User: The target is HmoA, a heme-degrading monooxygenase from Actinomycetes. The site is mostly helical, and its chemistry is mixed: a greasy strip of alanine, leucine and aromatic side chains runs between several arginines and a few acids. A binder has to cover the oil without stranding the charges. Here is the target's sequence.

Target, HmoA: MITLVNKVTVTGDLAEFERAHSAVAEFMRVQPGARRFQLLRSAEDPTVFVEVAEWESRDHHARALAAPGFYERAGVMRSLAEFERAMYDVVRTEEPSSGA

The starting binder is an antibody Fv, with a heavy and a light variable domain. Residues are counted straight along each chain, not by an antibody numbering scheme.

Starting heavy and light chains: VH: QVQLLESGGKLVKPGGSLRLSCAASGFTSNDVAPIWIRQAPGKGLEWISYIALFVDYPIYADSLMGRFTISRDNAKNSLYLQMNSLRTEDTAVYYCARQVIKKNPGGKYVVYTDHWGQGTLVTVSS VL: DIVMTQSPLSLPVTPGEPASISCRSSQSLLSDDGKLYLEWYLQKPGQSPQLLIYLASNRYSGVPDRFSGSGSGTDFTLKISRVEAEDAGVYYCMQRFQIPYTFGGGTKVEIK

Predicted starting complex, target first:
Amino acid sequence: MITLVNKVTVTGDLAEFERAHSAVAEFMRVQPGARRFQLLRSAEDPTVFVEVAEWESRDHHARALAAPGFYERAGVMRSLAEFERAMYDVVRTEEPSSGA
Amino acid sequence: QVQLLESGGKLVKPGGSLRLSCAASGFTSNDVAPIWIRQAPGKGLEWISYIALFVDYPIYADSLMGRFTISRDNAKNSLYLQMNSLRTEDTAVYYCARQVIKKNPGGKYVVYTDHWGQGTLVTVSS
Amino acid sequence: DIVMTQSPLSLPVTPGEPASISCRSSQSLLSDDGKLYLEWYLQKPGQSPQLLIYLASNRYSGVPDRFSGSGSGTDFTLKISRVEAEDAGVYYCMQRFQIPYTFGGGTKVEIK
Repeated sequence: MITLVNKVTVTGDLAEFERAHSAVAEFMRVQPGARRFQLLRSAEDPTVFVEVAEWESRDHHARALAAPGFYERAGVMRSLAEFERAMYDVVRTEEPSSGA
Repeated sequence: QVQLLESGGKLVKPGGSLRLSCAASGFTSNDVAPIWIRQAPGKGLEWISYIALFVDYPIYADSLMGRFTISRDNAKNSLYLQMNSLRTEDTAVYYCARQVIKKNPGGKYVVYTDHWGQGTLVTVSS
Repeated sequence: DIVMTQSPLSLPVTPGEPASISCRSSQSLLSDDGKLYLEWYLQKPGQSPQLLIYLASNRYSGVPDRFSGSGSGTDFTLKISRVEAEDAGVYYCMQRFQIPYTFGGGTKVEIK
């Protein structure tokens, strides 16, 4: 299990970015090894988002990037925002003792 | 203006190792996915591997699994192919090439392999 | 793996005449975005391959307009409207629909 954390700063039209991101997410969630995806928006700056994407492995994620149509969709999204990403292993998961 | 130059091809014995280099010039490494392709003498082209754009993670052809490693050094604008446990069927001209994401004249984003190096010959023979 | 089958294996052509090269894939190269993930390359004698056509029908920058690509699903064609001497070489199709990316066996175009 590997987690992609992708900080996104939208530089173009927000509505257009949201549509472009949705197109990429729809594509990616059907790829082998895709798990849970979350898109978070900053409470303080509406142009800043964080994507948290879980993948079965780095190899699954890399193969999804190679699937037909990914880079073409990503090119649209990439024209509307700046991206900073890194891969993480989960070190620990803590559950609340009182229940959420 | 874009140039890719492979080097390091030579005669090696079966079971040996060899490292190929690809020096790139005339472009930056942004938004490119470098690849290796080979062509056995008198044969067609075979995709070997590339480093996936955005994550710098290599993908290999299944038949080469565990024997070949691709890497790059962005500071030197260079791509490498480390080949281990070489077999006679690995005899080929090895090309490096670049895949790019470009906006075409119609305004759409497309991916293609637009430049190939001259190739370097690897001969695996006893 | 997607098998790419080219025909003919060899194509002798008189200069000034048209040429047509076929490529068939073992499964559809049509993606849900409506695009056909097929490329054509020319390898001239003693040279590395060069890109001619991407997405089945789009000419790469600098490729003469005598080259055209077409196709649907699994059947693809590269046409040269008027063959010139510099068009001699081996033509390859390649699918970019799924890894491993695979090439056809090549079609050798020879000038008579």

How does it sit on the target?

Expert: The structures and binding effects discussed here are all calculated; none has been measured. In the starting model, heavy CDR-H2 covers target residues Ala62, Leu65, Ala66 and Tyr71 and reaches Arg85. CDR-H3 runs along Tyr71, Glu72 and Val76, while the light chain sits mainly around Pro68. Heavy Asp31 forms a salt bridge with target Arg78.

User: Start in CDR-H2, with heavy Val55Ile. The valine lies against target His61, Leu65 and Arg85. What does a slightly larger aliphatic side chain do?

Expert: This substitution is computed to be neutral, so the working design stays as it is. Isoleucine rests on the same three residues, while light Tyr101 loses its hydrogen bond to the backbone of Ala66. The likely reason is that the two side chains are too alike to matter much here.

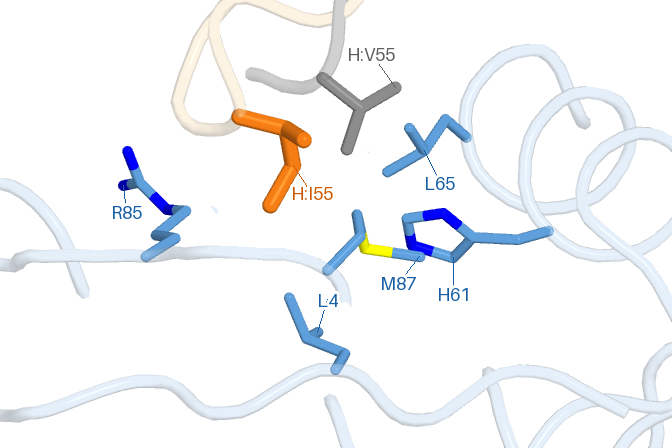
Heavy Val55Ile, with the old side chain in gray, the new one in orange and target residues, including His61, Leu65 and Arg85, in blue. Here and below, any dashes link polar atoms that lie close in one sampled model; a bond that most other predictions lack is treated as absent in the text.

User: Next is heavy Val110Lys in CDR-H3. The valine only grazes target Glu72. Does a positive charge near that acid count?

Expert: The mutant is computed to be neutral, and the valine stays. The lysine finds no lasting partner on the target. Heavy Tyr109 also gives up its contacts with Gly75 and Val76, while heavy Tyr50 gains a hydrogen bond to Tyr71. A nearby opposite charge probably helps little if the two groups never settle together.

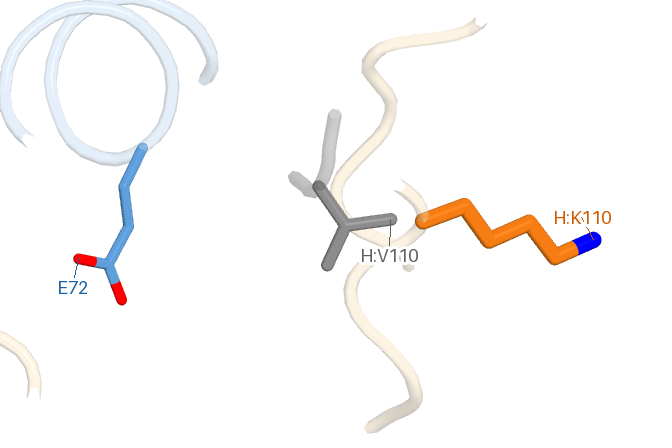
Heavy Val110Lys beside target Glu72.

User: Now a pair: heavy Phe54Glu and light Ser31Asn. The phenylalanine covers target Phe70, Tyr71, Ala74, Arg78 and Arg85, and its backbone hydrogen-bonds to Arg85. The light serine touches Pro68.

Expert: Together they are computed to be favorable, and both are carried forward. Heavy Glu54 hydrogen-bonds to Tyr71 and lies against Tyr71 and Arg85, keeping the backbone bond. Light Asn31 adds a hydrogen bond to the backbone of Pro68. The salt bridge from heavy Asp31 to Arg78 disappears. An acid plausibly suits the arginines here better than an aromatic ring, but the pair doesn't show which substitution matters.

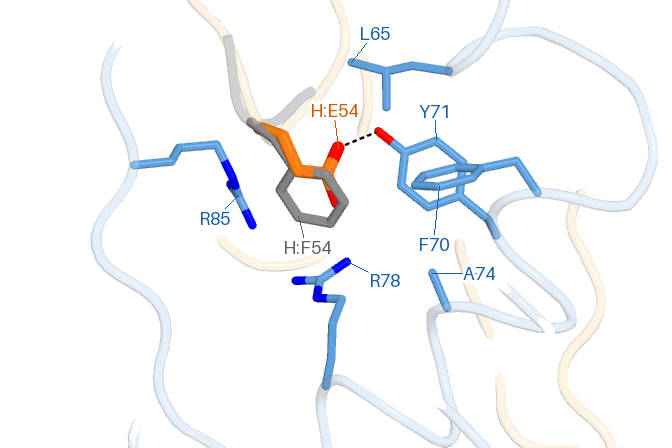
Heavy Phe54Glu among target residues Tyr71, Arg78 and Arg85.

User: What about heavy Val111Thr, in CDR-H3? The valine packs against target Tyr71.

Expert: That single substitution is computed to be favorable, so threonine joins the working design. It leaves Tyr71 for Glu72, where it makes hydrogen bonds through both side chain and backbone. The salt bridge between heavy Asp31 and Arg78 also returns. The gain likely comes from giving the target's acid a polar partner.

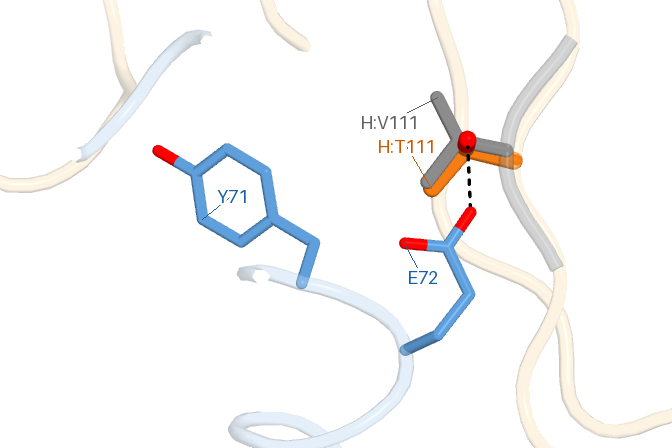
Heavy Val111Thr near target Tyr71 and Glu72.

User: Consider heavy Asp56Leu with light Tyr37Ala. The aspartate, in CDR-H2, has only slight contact with target Arg58. The light tyrosine, in CDR-L1, packs on Pro68 and Glu72 and hydrogen-bonds to Glu72.

Expert: The double mutant is computed to be strongly unfavorable, and neither substitution is kept. The model can't place either new side chain reliably, so it offers no contacts to interpret. One plausible cost is the loss of the tyrosine's ring and hydroxyl together with an acid near an arginine, though the shares can't be separated.

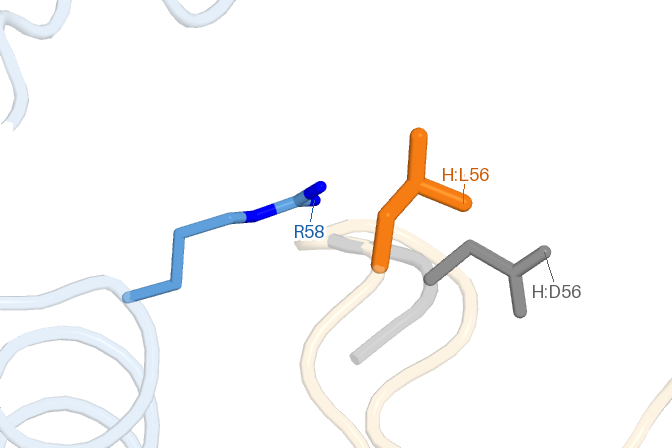
Heavy Asp56Leu near target Arg58, with the variant laid onto the earlier design's pose.

User: Another pair: heavy Tyr109Lys and light Lys35Thr. The tyrosine spans target Glu72, Gly75 and Val76, and the light lysine just reaches Glu72.

Expert: This mutant, too, is computed to be strongly unfavorable, and the working design is unchanged. Again the new side chains have no dependable position. Lysine can't replace the broad aromatic surface of tyrosine, which may explain much of the drop, but light Lys35 changes at the same time.

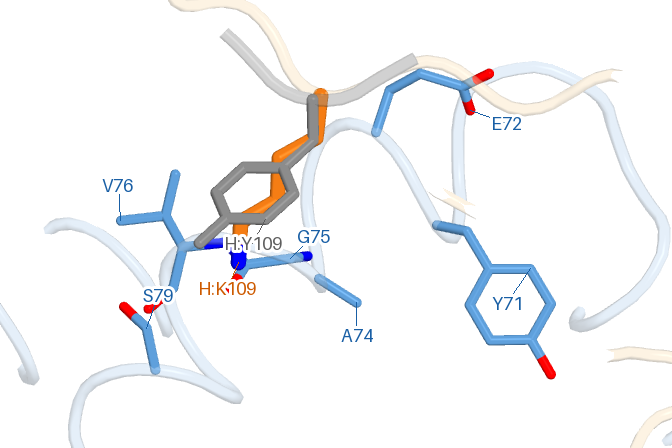
Heavy Tyr109Lys near target Glu72, Gly75 and Val76, with the variant laid onto the earlier design's pose.

User: Back to heavy Asp56, this time alone and changed to tyrosine. The aspartate still only brushes target Arg58.

Expert: Heavy Asp56Tyr is computed to be unfavorable, so the aspartate stays. The tyrosine settles against nothing on the target. Since the change stands alone, the result belongs to this position. Losing a negative charge close to Arg58 is a reasonable explanation, even though the original contact is slight.

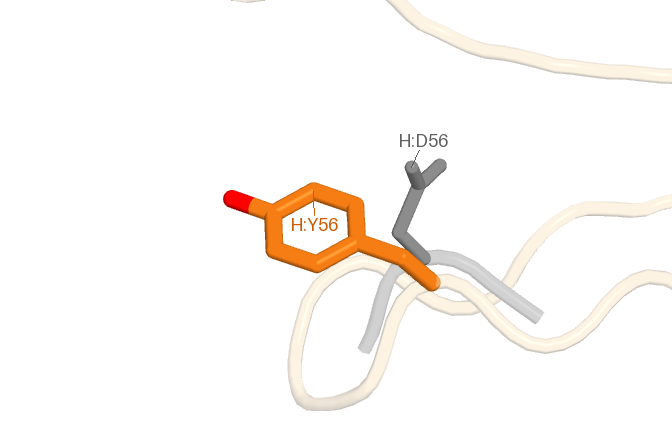
Heavy Asp56Tyr, with no target residue close enough to be drawn.

User: How do heavy Leu53Trp and light Tyr37Met fare together? The leucine packs on target Tyr71 and bonds to it through its backbone. The light tyrosine makes the Pro68 and Glu72 contacts described earlier.

Expert: The combination is computed to be strongly unfavorable, and both original residues remain. Tryptophan touches Tyr71 and Arg78, but the backbone bond is gone. Light Met37 hardly meets Glu72, and heavy Thr111 loses its backbone bond to the same acid. The bulk of tryptophan may disturb the fit, while methionine can't replace the tyrosine's hydroxyl; the pair leaves their shares open.

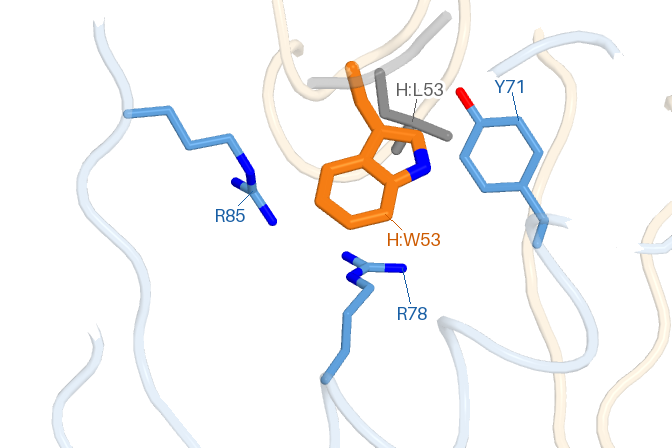
Heavy Leu53Trp near target Tyr71, Arg78 and Arg85.

User: Two hydrophobic changes come next: heavy Val32Pro in CDR-H1 and heavy Ile101Leu in CDR-H3. The valine has no steady target contact; the isoleucine packs on Tyr71.

Expert: As a pair they are computed to be favorable, and both enter the working design. Pro32 now meets Tyr71, and Leu101 covers Tyr71 and Glu72. There are losses as well: heavy Asp31 lets go of Arg78, and heavy Leu53 drops its backbone bond to Tyr71. Better nonpolar cover over the Tyr71 ring is a likely benefit, not assignable to one change.

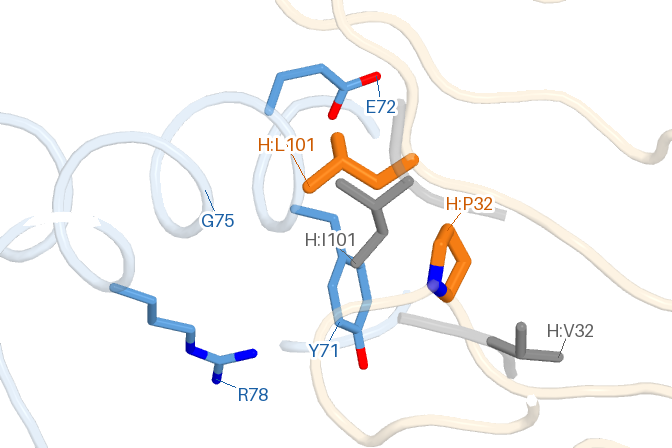
Heavy Ile101Leu and Val32Pro around target Tyr71, Glu72 and Arg78.

User: Now three at once, all in the heavy chain: Pro34Ile in CDR-H1, then Lys102Arg and Thr113Ile in CDR-H3. None of the old residues has a steady contact with the target.

Expert: The triple mutant is computed to be favorable, and all three substitutions are carried forward. The new residues don't touch the target steadily either. Elsewhere, heavy Glu54 gains a salt bridge with Arg85, and heavy Val55 regains Leu65 but loses a backbone bond to Arg58. The direct contacts don't explain the gain; an indirect effect on the loops is possible.

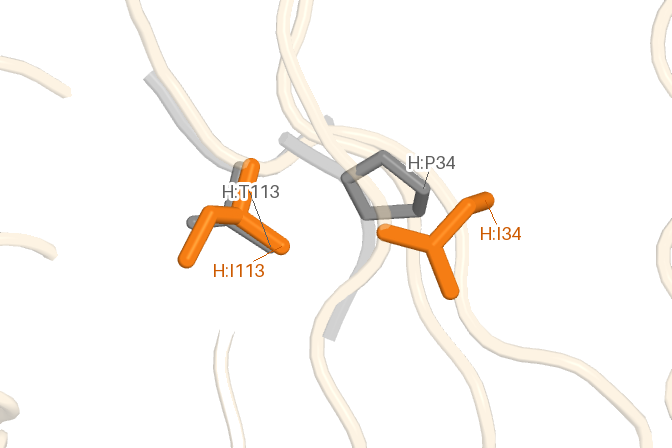
Heavy Pro34Ile and Thr113Ile, with no target residue close enough to be drawn.

User: Then heavy Pro32Val, returning that position to valine, with light Asn31Leu. The proline packs on target Tyr71. The asparagine packs on Pro68 and hydrogen-bonds to its backbone.

Expert: This mutant is computed to be neutral, so proline and asparagine stay. Val32 also packs on Tyr71 in this setting, and Leu31 keeps Pro68 without the hydrogen bond. Light Tyr37 loses its bond to Glu72, while heavy Ser29 gains a backbone bond to Arg78. Similar nonpolar cover may be enough at both positions.

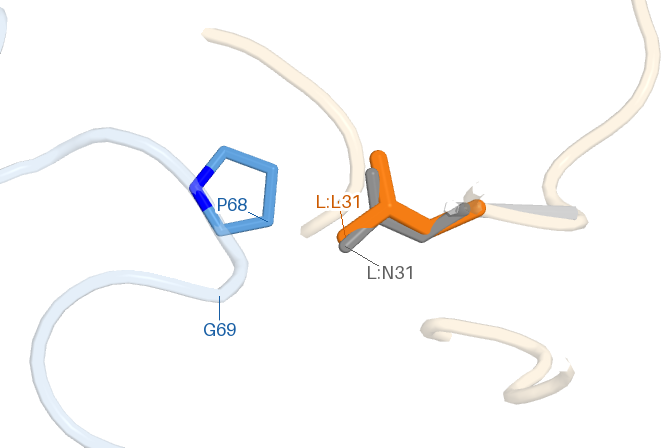
Light Asn31Leu near target Pro68 and Gly69.

User: Return to CDR-H2 for heavy Ala52Val plus heavy Val55Ile. Both old residues pack on target Leu65.

Expert: The pair is computed to be favorable, and both substitutions are kept. Val52 covers Ala62 and Leu65. Ile55 reaches His61, Ala62 and Leu65, with a backbone bond to Arg58, and heavy Tyr57 gains a hydrogen bond to Asp59. Fuller aliphatic cover fits this greasy strip. Val55Ile alone is neutral in the starting design, but that doesn't prove Ala52Val does all the work here.

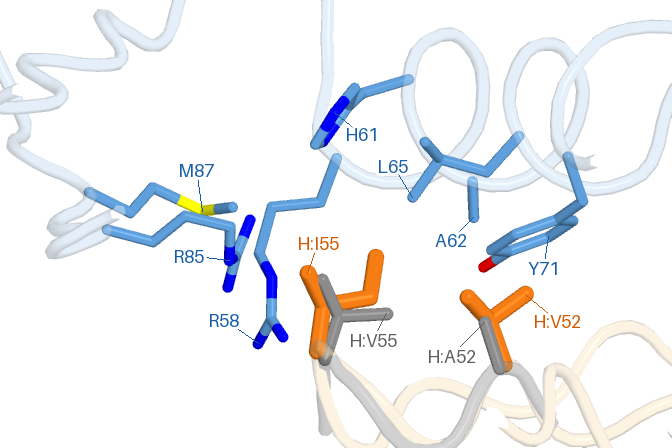
Heavy Val55Ile and Ala52Val over target Arg58, His61, Ala62 and Leu65.

User: In the light chain, take Asp32Gln with Tyr37Asn. The aspartate forms a salt bridge with target Arg73; the tyrosine packs on Pro68 and hydrogen-bonds to Glu72.

Expert: These two are computed to be neutral, and the working design stands. Gln32 moves onto Phe27, while Asn37 keeps only Pro68. Light Asp33 takes over the salt bridge with Arg73, which may be why the loss of Asp32 is tolerated.

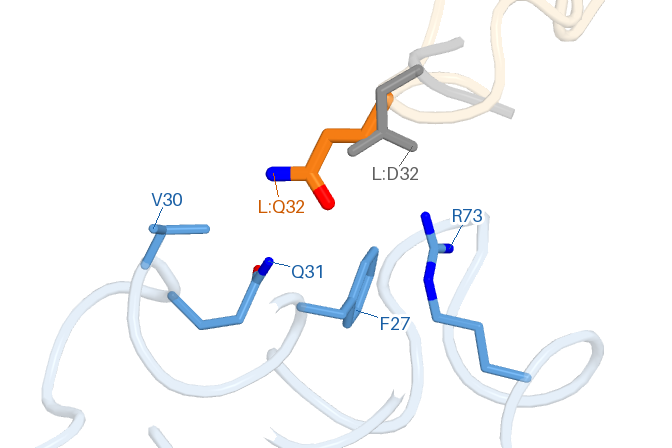
Light Asp32Gln near target Phe27 and Arg73.

User: Three heavy-chain changes follow: Pro32Ala, Glu54His and Leu101Val. The proline and leucine pack on target Tyr71. The glutamate touches Leu65 and Tyr71, hydrogen-bonds to Tyr71 and forms salt bridges with Arg78 and Arg85.

Expert: The triple mutant is computed to be unfavorable, so none is adopted. Ala32 and Val101 still touch Tyr71, and His54 still hydrogen-bonds to it, but both salt bridges vanish. Losing the negative charge between two arginines is the clearest likely cost, though the smaller side chains at 32 and 101 may contribute.

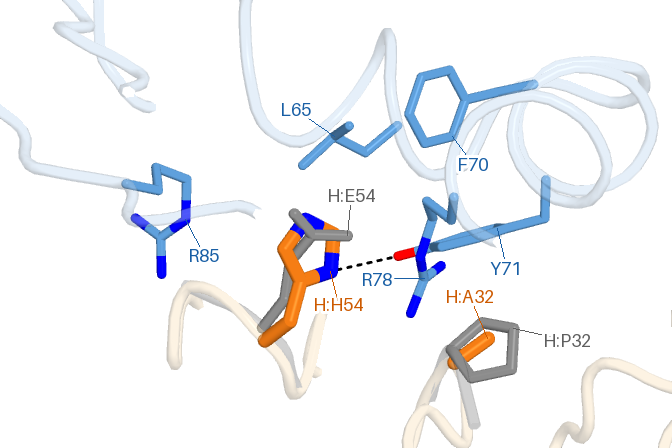
Heavy Glu54His and Pro32Ala near target Tyr71, Arg78 and Arg85.

User: What does heavy Ile55Leu do? The isoleucine packs on target His61, Ala62 and Leu65, and its backbone bonds to Arg58.

Expert: It is computed to be neutral, and isoleucine remains. Leucine holds the same three residues but loses the backbone bond. Comparable size and greasiness probably account for the tie.

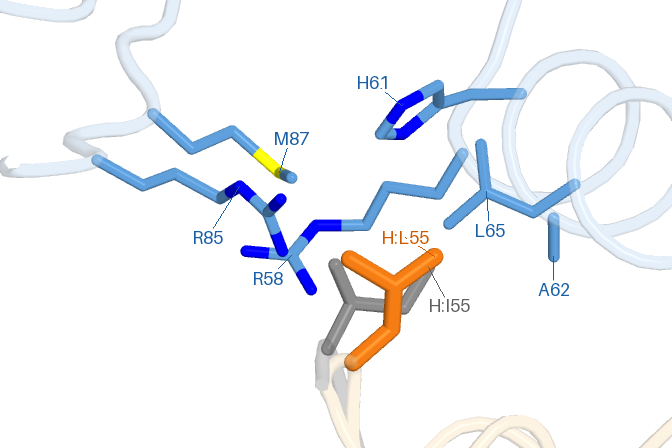
Heavy Ile55Leu near target Arg58, His61, Ala62 and Leu65.

User: Light Tyr37 comes up again, now alone, as Tyr37Glu. The tyrosine packs on target Pro68 and hydrogen-bonds to Glu72.

Expert: The substitution is computed to be neutral, and tyrosine stays. Glu37 still packs on Pro68 but sits close to the like-charged Glu72. Light Asn31 loses its Pro68 contacts, and Asp33 replaces Asp32 as the partner of Arg73. That retained salt bridge may help offset the awkward pairing of acids.

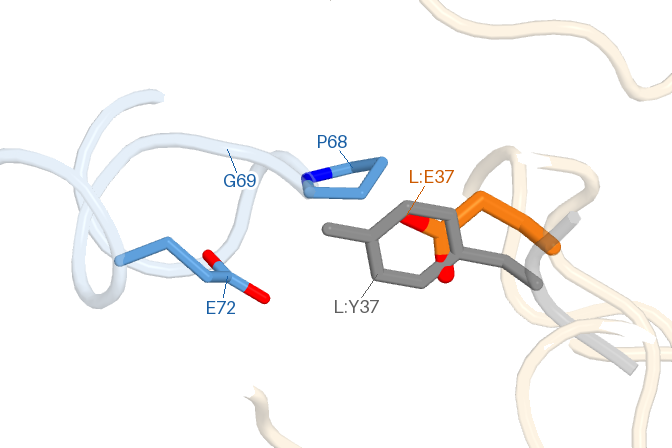
Light Tyr37Glu near target Pro68, Gly69 and Glu72.

User: And heavy Gly106Ser with light Lys35Tyr? The glycine has no steady target contact, and the lysine barely reaches Glu72.

Expert: Together they are computed to be neutral, leaving the working design alone. Neither new side chain forms a steady contact with the target, which is consistent with the lack of effect.

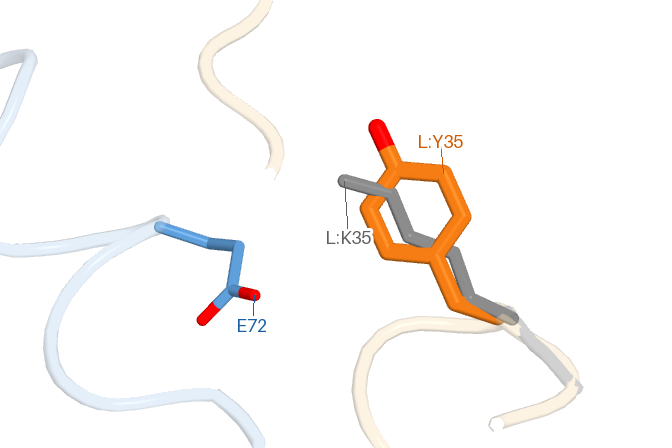
Light Lys35Tyr near target Glu72.

User: Last, heavy Tyr57Leu and light Tyr101Val. The heavy tyrosine packs on target Arg58, Asp59 and Ala62 and hydrogen-bonds to Asp59. The light one only skims Ala66.

Expert: This pair is computed to be unfavorable, and both tyrosines stay. Leu57 keeps only Arg58, Val101 has no steady contact, and heavy Ile55 loses its backbone bond to Arg58. Leucine has neither the ring nor the hydroxyl of Tyr57, a likely cost, though the light-chain change may add to it.

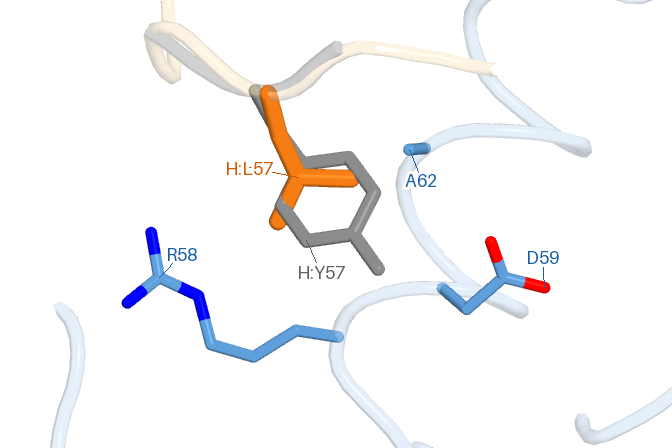
Heavy Tyr57Leu near target Arg58, Asp59 and Ala62.

User: Which design leads at the end, and what does it carry?

Expert: The best is the working design with heavy Ala52Val and Val55Ile added. It also carries heavy Val32Pro, Pro34Ile, Phe54Glu, Ile101Leu, Lys102Arg, Val111Thr and Thr113Ile, and light Ser31Asn. Against the start, it is computed to be strongly favorable.

Final heavy and light chains: VH: QVQLLESGGKLVKPGGSLRLSCAASGFTSNDPAIIWIRQAPGKGLEWISYIVLEIDYPIYADSLMGRFTISRDNAKNSLYLQMNSLRTEDTAVYYCARQVLRKNPGGKYVTYIDHWGQGTLVTVSS VL: DIVMTQSPLSLPVTPGEPASISCRSSQSLLNDDGKLYLEWYLQKPGQSPQLLIYLASNRYSGVPDRFSGSGSGTDFTLKISRVEAEDAGVYYCMQRFQIPYTFGGGTKVEIK

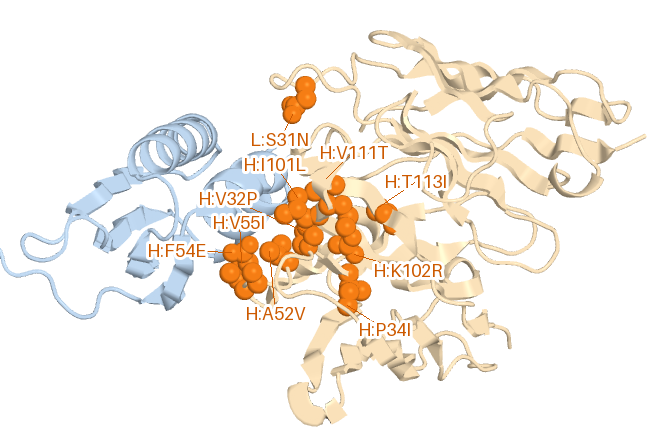
The whole final complex, with the target in pale blue, the binder in pale orange and the side chains that differ from the start as orange spheres.

User: So what does this target want from a binder?

Expert: The predictions favor a heavy chain that matches the site's mixed character. Over Ala62 and Leu65, they favor aliphatic side chains at heavy 52 and 55; at 55, valine, isoleucine and leucine come out much alike in the swaps tested alone. Around Tyr71, nonpolar residues at heavy 32 and 101 fit, with proline and valine similar at 32.

Charge and polarity matter beside that strip. Glutamate at heavy 54 suits Arg78 and Arg85, although every test there includes other changes. Aspartate at heavy 56 is worth keeping near Arg58, since tyrosine alone is unfavorable. Threonine at heavy 111 has the cleanest support: as a single change, it pairs with Glu72 and improves the prediction.

Tyrosines at heavy 57 and 109 appear valuable for combining a broad ring with a polar group, but their replacements were tested only in pairs. The light chain is more forgiving. An acid at 32 or 33 can meet Arg73, asparagine or leucine can serve at 31, and position 37 tolerates glutamate, though alanine and methionine there appear only in strongly unfavorable pairs.

What to avoid, then, is removing the acids that face arginines, trading the heavy-chain tyrosines for lysine or leucine, or forcing tryptophan into heavy 53. The last two cautions rest on combined changes, so they remain tentative.